A methionine in a loop, next to a helical surface of mixed nonpolar and charged side chains, marks this site on the Bacterial toxin 50 domain-containing protein from Peptoniphilaceae. The binder is a nanobody. Every structure and binding outcome here is a computer prediction, not a measurement.

Target sequence: MPKSLSAFQKLKYENIEEYEKLKDHVFIQNNFNKGIWKDKVNFDKQKRHMQSTAGENKSYFYDDIDIEKLYNDYKMTGRIEKDRKGNRKSTEKITLNEKKELGIDFYTNRSINAITIHYGKTGVHLVPTFFDTGE

Starting nanobody: QLQLVESGGGLVQAGGSMRLSCAASGSIIVSRMGWHRQAPGKQRELVAAISFNDINYDDSVKGRFTISRDNTKNTVYLQMNSLKVEDTAVYYCARARNPFSRNFDYWGQGTQVTVSS

Modelled complex:
Amino acid sequence: MPKSLSAFQKLKYENIEEYEKLKDHVFIQNNFNKGIWKDKVNFDKQKRHMQSTAGENKSYFYDDIDIEKLYNDYKMTGRIEKDRKGNRKSTEKITLNEKKELGIDFYTNRSINAITIHYGKTGVHLVPTFFDTGE
Amino acid sequence: QLQLVESGGGLVQAGGSMRLSCAASGSIIVSRMGWHRQAPGKQRELVAAISFNDINYDDSVKGRFTISRDNTKNTVYLQMNSLKVEDTAVYYCARARNPFSRNFDYWGQGTQVTVSS
């Protein structure tokens, strides 16, 4: 490797897939640093995805889940979604690898196996999801 | 699951040097990795951390310890020079939850470093 390459650029030569994942996390952190996104849960939006306050026919987290802890534990561990043109959106998909009962996916009536973090100017909110693995 | 295995510890005289290694079972190339230490009866404390763009040291080891990594071997090193008796501790390798987190979610079993006067 050339000695003049930054540690970040050297990563691209060593492992392109991990490099792209790191770019997603840098993208998130930069939006926090610039004040474009607020690194704090917006509970007004979050209540739409909590057991007791979600509307009918919606996936939810159980009311006893500590959403602030869940957010801080999982932020910047997944992948930023991209639009059809390949531009980064404001959502991060995170697959859950642990046997934790966090909530219910309405459509499948199964325990959720993923979360999506929605980043925004007024704060973030977490959306419970289920990805069908094709068992 | 990621496994971290420390090695290189042992007994060394004050003023001496020692190099610790932390072998990871998977890629650490995008990870923020840290060395922590815990002396008997004390809380575990961060000694040094390395990420893709930054290296951090506790003030008590700055200038004496050097953290580095070899991504092709998935290994992190801690070169410890000018060792003092107060450096005696179990040293743990750890991985942070994300590249910007100060919280660590994977830990090795630790390796004992004993510095005799």
């Amino acid at each position: 490797m050339p000695k003049s390459l930054s540690a970040f650029q050297k990563l691209k030569y060593e492992n392109i897939e991990e490099y792209e994942k790191l770019k997603d996390h840098v993208f998130i952190q930069n939006n926090f640093n610039k004040g474009i996104w607020k690194d704090k849960v917006n509970f007004d939006k979050q209540k739409r995805h909590m057991q007791s306050t979600a509307g009918e026919n919606k996936s939810y987290f159980y009311d006893d889940i500590d959403i602030e802890k869940l957010y801080n534990d999982y932020k910047m561990t997944g992948r930023i979604e991209k639009d059809r043109k390949g531009n980064r959106k404001s959502t991060e998909k995170i697959t859950l690898n642990e046997k934790k009962e966090l909530g219910i996916d309405f459509y499948t009536n199964r325990s959720i196996n993923a979360i999506t973090i929605h980043y925004g100017k007024t704060g973030v909110h977490l959306v419970p999801t289920f990805f069908d693995t094709g068992e | 699951q990621l496994q971290l295995v420390e090695s290189g510890g042992g007994l060394v005289q004050a003023g001496g040097s020692m190099r610790l290694s932390c072998a990871a079972s998977g890629s650490i190339i995008v990870s923020r990795m840290g060395w922590h230490r815990q002396a008997p009866g004390k809380q575990r404390e961060l000694v040094a951390a390395i990420s893709f763009n930054d290296i951090n040291y506790d003030d008590s080891v700055k200038g004496r310890f050097t953290i580095s990594r070899d991504n092709t071997k998935n290994t992190v090193y801690l070169q410890m020079n000018s060792l003092k008796v107060e450096d005696t501790a179990v040293y743990y390798c750890a991985r942070a939850r994300n590249p910007f987190s100060r919280n660590f979610d994977y830990w090795g079993q630790g390796t004992q470093v004993t510095v005799s006067s």

Numbering is sequential along each chain and follows no antibody scheme. Each step makes one replacement in the nanobody and is compared with the baseline, the best design up to that point.

Step 1 is I29H in CDR1, where the isoleucine lies against target L11, E14 and E18. The variant is a poorer predicted binder and cannot be placed reliably on the target. A polar ring may fit less well than an aliphatic side chain against the leucine and the carbon stems of the glutamates.

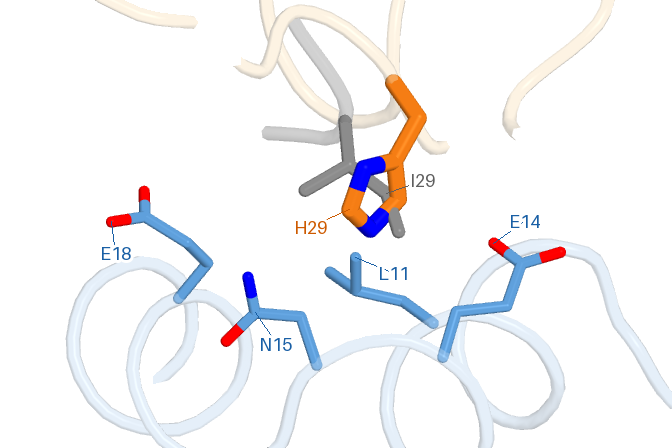
I29H laid onto the baseline pose, with the old side chain gray, the new one orange and target L11, E14, N15 and E18 blue. These views use one predicted model apiece and draw its polar contacts as dashes; the text counts only contacts that most of the models share.

Step 2, V30T, changes the neighbouring valine, which touches target L11, E18 and L22. The modelled interface improves, and V30T joins the baseline. Threonine keeps E18 and L22 but leaves L11. It preserves the branched shape, and its hydroxyl plausibly suits a position next to a glutamate.

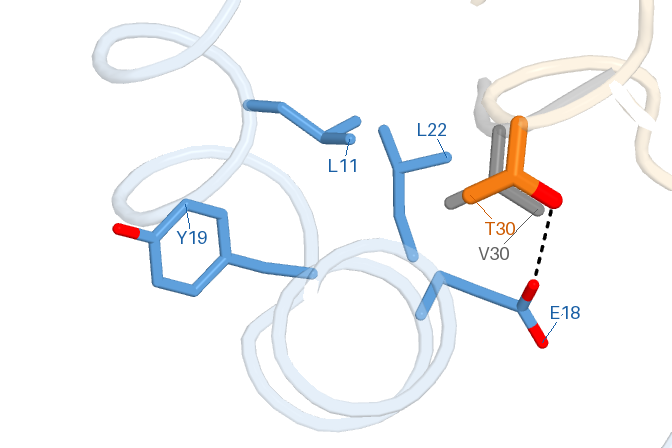
V30T beside target L11, E18, Y19 and L22.

Step 3 makes P99I in CDR3, at a proline resting on target L22. This gives a poorer predicted binder. Isoleucine still meets L22, but the nanobody shifts: its I29 reaches target N15, its N71 hydrogen-bonds to target E14, and its F52 loses target V26. Proline probably helps set the shape of the loop.

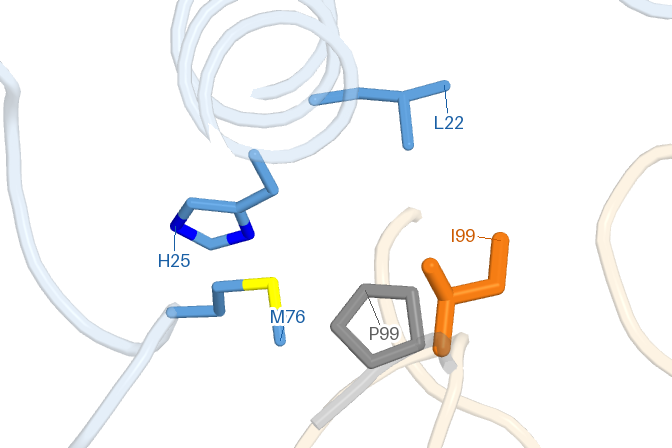
P99I with target L22, H25 and M76.

In step 4, F100R replaces the CDR3 ring that sits among target H25, V26, Q29 and the loop methionine, M76. The modelled interface deteriorates sharply, leaving no dependable pose. A flexible, charged side chain seems ill suited to this partly nonpolar cleft.

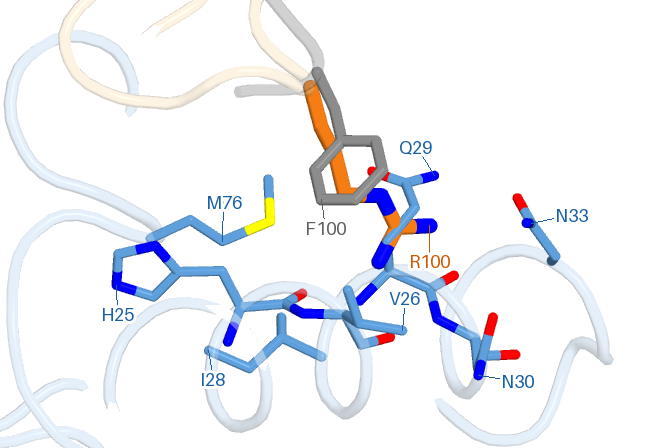
F100R laid onto the baseline pose, near target H25, V26, Q29 and M76.

Step 5, R102T, alters a CDR3 arginine with no lasting target contact. The result is a better predicted binder and is carried forward. Threonine makes no steady contact either, but the pose moves. Binder S27 gains target E18 and binder T30 gains target K21 and H25, while binder I29 leaves target L11 and binder R97 loses its salt bridge to target D73. The benefit appears indirect, perhaps arising from how CDR3 is held.

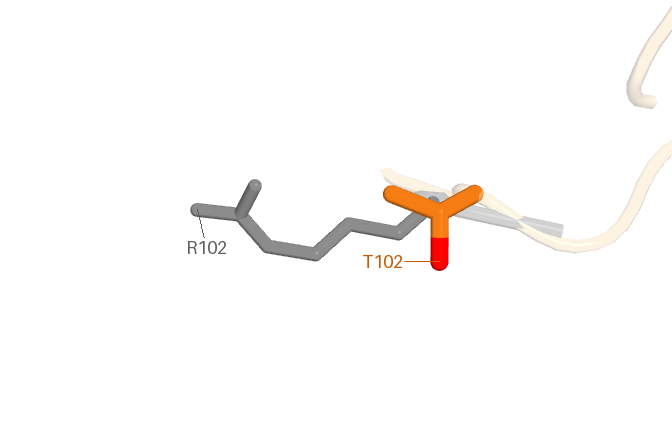
R102T, with no target residue near enough to draw.

Step 6 tries N53F in CDR2, where the asparagine has no regular partner on the target. The modelled interface deteriorates. The new ring reaches target P2, L22 and V26, while binder I29 regains target L11 and binder F52 trades target V26 for A7. Binder S27 and T30 lose target E18 and H25, respectively. The added ring may compete for surface that F52 already covers.

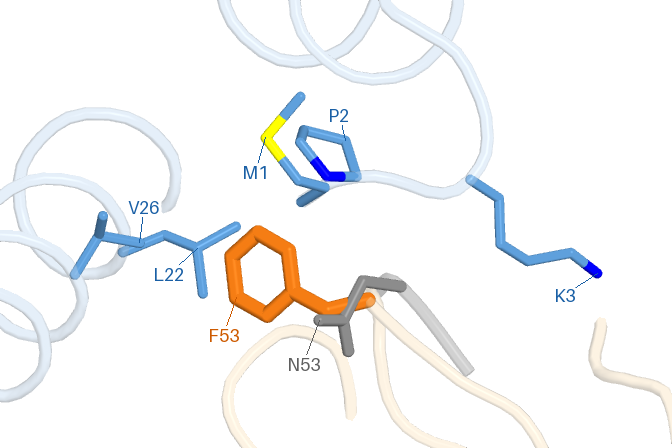
N53F among target M1, P2, K3, L22 and V26.

Step 7 is I29N, at an isoleucine that now touches target N15 and E18. It yields a far poorer predicted binder whose placement is uncertain. Together with histidine, this suggests that the position needs nonpolar bulk despite its polar neighbours.

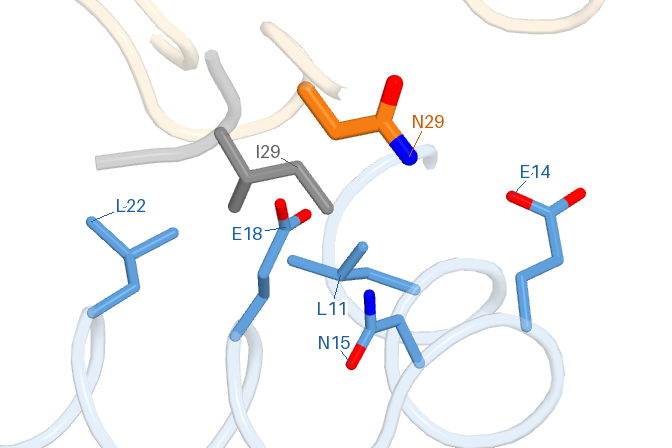
I29N with target L11, E14, N15, E18 and L22.

Step 8 introduces S31N at a CDR1 serine that makes no consistent target contact. The modelled interface improves, and the baseline takes on S31N. Asparagine also lacks a steady partner, and a hydrogen bond from binder T30 to target E18 disappears. The contacts do not explain the gain.

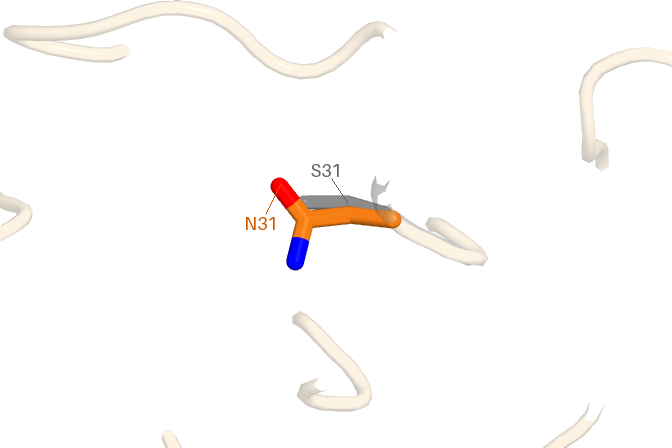
S31N, with no target residue in drawing range.

Step 9, F100Q, puts an amide in place of the ring lying against target H25, V26, Q29 and M76. The variant is a much poorer predicted binder, without a trustworthy pose. Glutamine is neutral, so charge alone is unlikely to explain the arginine result.

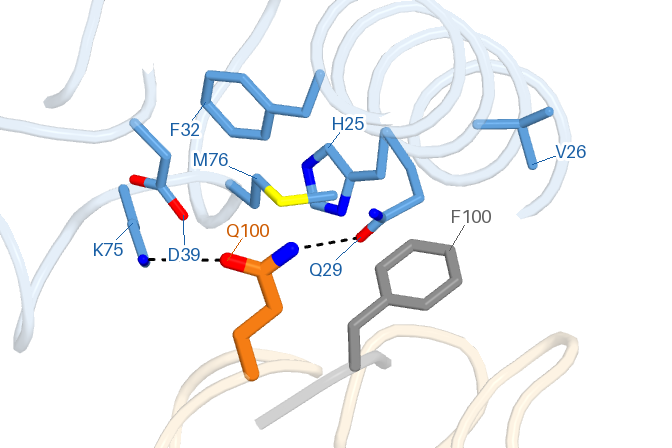
F100Q near target H25, V26, Q29, F32 and M76.

Step 10 offers the same four target residues a leucine, through F100L. The modelled interface deteriorates severely, and no clear binding arrangement emerges. Hydrophobicity seems insufficient here, and the cleft probably needs the broad, flat face of phenylalanine.

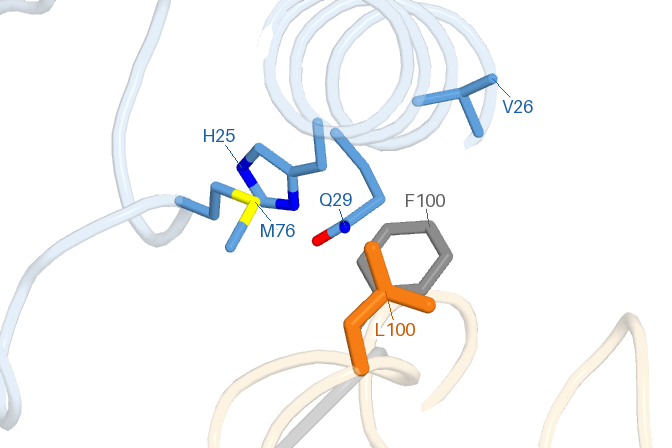
F100L laid onto the baseline pose, with target H25, V26, Q29 and M76.

Step 11 is R97P in CDR3. The arginine lies against target D73 and hydrogen-bonds to its backbone. Predicted binding is about the same, and the baseline keeps arginine. Proline only grazes target D73, M76 and T77, while binder T30 recovers its hydrogen bond to target E18. That bond or a stiffer loop may offset the lost contact.

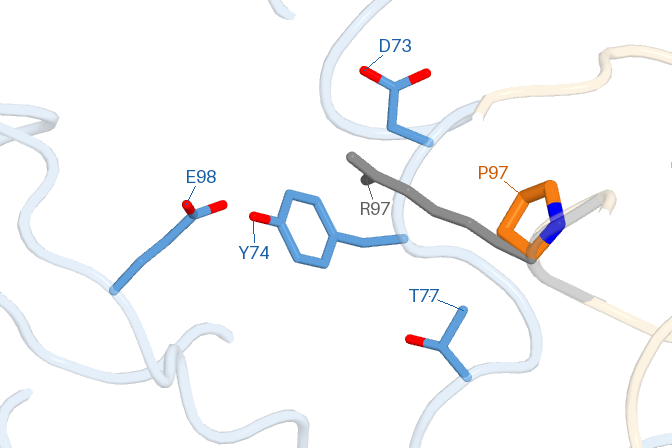
R97P beside target D73, Y74, T77 and E98.

Step 12, R97I, exchanges the same partner of target D73 for a branched hydrocarbon. A far poorer predicted binder results, with no settled position on the target. Isoleucine offers neither the side-chain hydrogen bond of arginine nor the backbone restraint of proline, which may account for the difference.

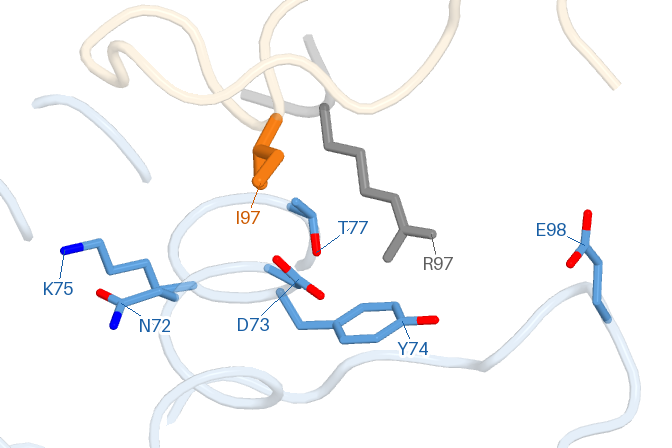
R97I near target N72, D73, Y74, K75 and T77.

Step 13 applies F100R to the current baseline, where the ring still contacts target H25, V26, Q29 and M76. The modelled interface deteriorates greatly, and the pose is again unreliable. The replacements adopted since step 4 apparently make the ring no more dispensable.

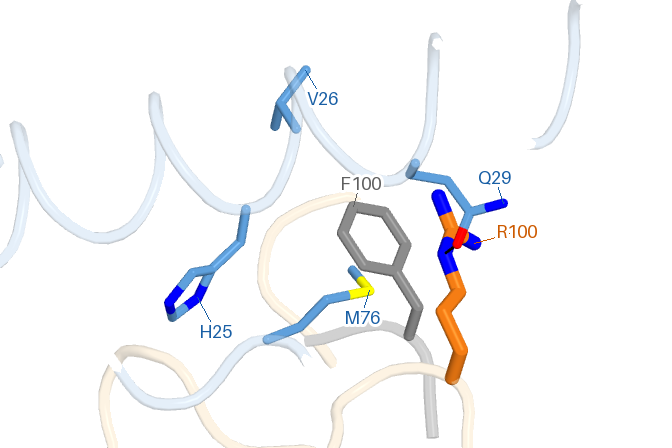
F100R with target H25, V26, Q29 and M76.

Step 14 makes F52R in CDR2, whose phenylalanine covers target F8, L22 and V26. The variant is a much poorer predicted binder and has no convincing placement. Burying a charge against three nonpolar side chains is probably costly.

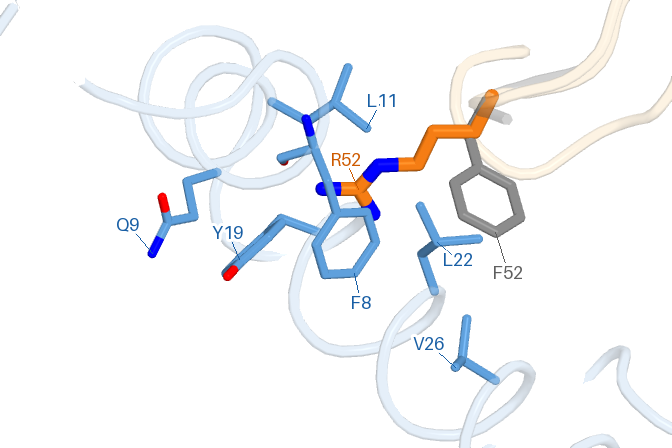
F52R laid onto the baseline pose, near target F8, L11, L22 and V26.

Step 15, F52A, trims the side chain facing that same patch to a methyl group. The modelled interface deteriorates steeply. Alanine retains only target L22, although binder T30 gains a hydrogen bond to target E18 and binder R97 reaches target T77. The two replacements at this position imply a need for both size and nonpolar character.

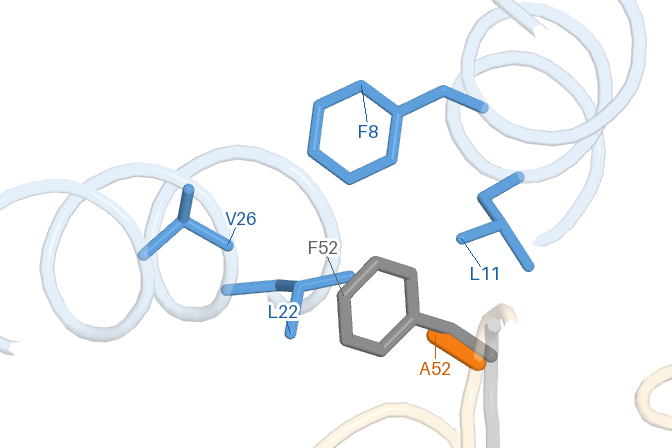
F52A facing target F8, L11, L22 and V26.

Step 16 is S51A, at the adjacent CDR2 serine, which has no persistent target contact. This is a far poorer predicted binder, and its position on the target is unresolved. Interface contacts offer no explanation, though the hydroxyl might support the loop that presents binder F52.

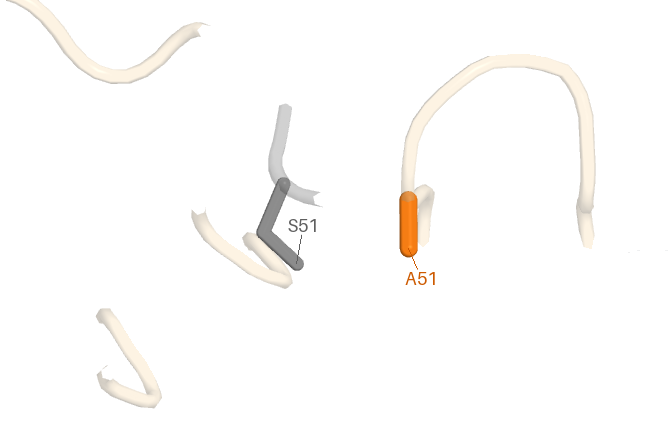
S51A, with no target residue close enough to show.

In step 17, R97S shortens the side chain that bonds to the backbone of target D73. The modelled interface deteriorates heavily, with no reliable pose. Serine is probably too short to make that bond and, like isoleucine, lacks the ring that may let proline hold the loop without it.

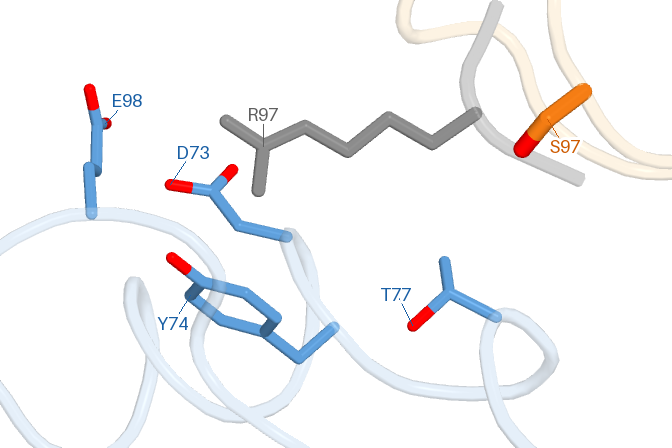
R97S beside target D73, Y74, T77 and E98.

Step 18, N98S, changes a CDR3 asparagine that hydrogen-bonds to the backbone of target K75 and leans on M76. The outcome is a much poorer predicted binder. Serine still touches M76 but bonds to that residue's backbone instead. Binder R97 gives up target D73 for T77, and binder N103 gains a hydrogen bond to D73. The shorter side chain seems to draw the two loops into a less favorable alignment.

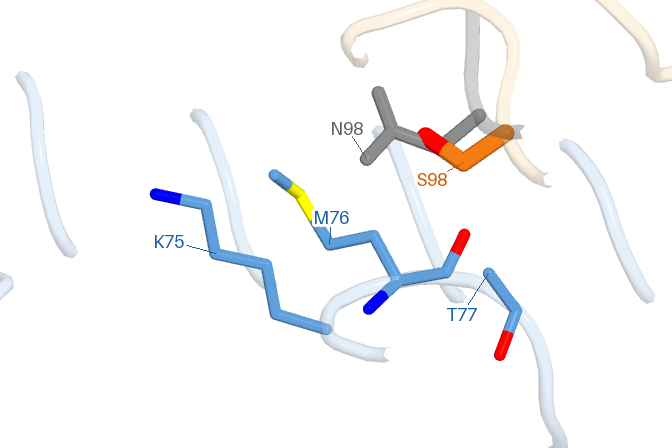
N98S with target K75, M76 and T77.

The best design is the baseline set at step 8, carrying V30T, S31N and R102T. It is a far better predicted binder than the start, and its interface is modelled with confidence.

Final nanobody: QLQLVESGGGLVQAGGSMRLSCAASGSIITNRMGWHRQAPGKQRELVAAISFNDINYDDSVKGRFTISRDNTKNTVYLQMNSLKVEDTAVYYCARARNPFSTNFDYWGQGTQVTVSS

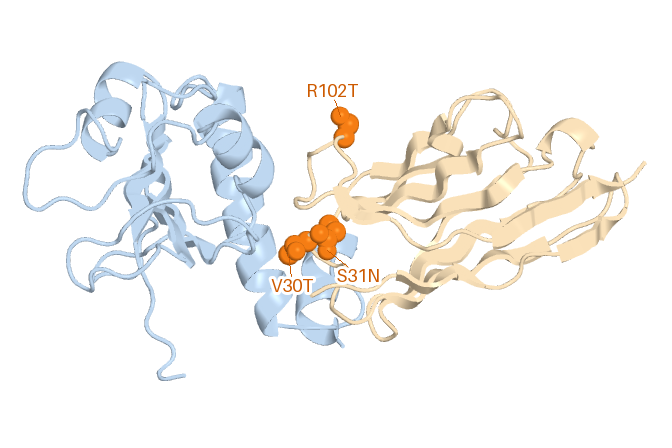
The final complex, with the target pale blue, the binder pale orange and the side chains changed by V30T, S31N and R102T as orange spheres.

Against this target, the predictions favor two aromatic anchors on the binder: F100 among target H25, V26, Q29 and M76, and F52 on target F8, L22 and V26. In CDR3 they also favor proline at 99, asparagine at 98 for the backbone of target K75, and arginine at 97 for the backbone of target D73, with proline an equal alternative at 97. Around target E18, CDR1 does best with an aliphatic residue at 29 and a small, branched, hydroxyl-bearing one at 30, while framework N71 and T72 meet target E14.

Away from direct contact, the predictions prefer binder N31, S51 and T102, for reasons that remain uncertain. They argue against shrinking or charging either anchor, making position 29 polar, adding a ring at 53, placing isoleucine at 97 or 99, and shortening 97 or 98 to serine.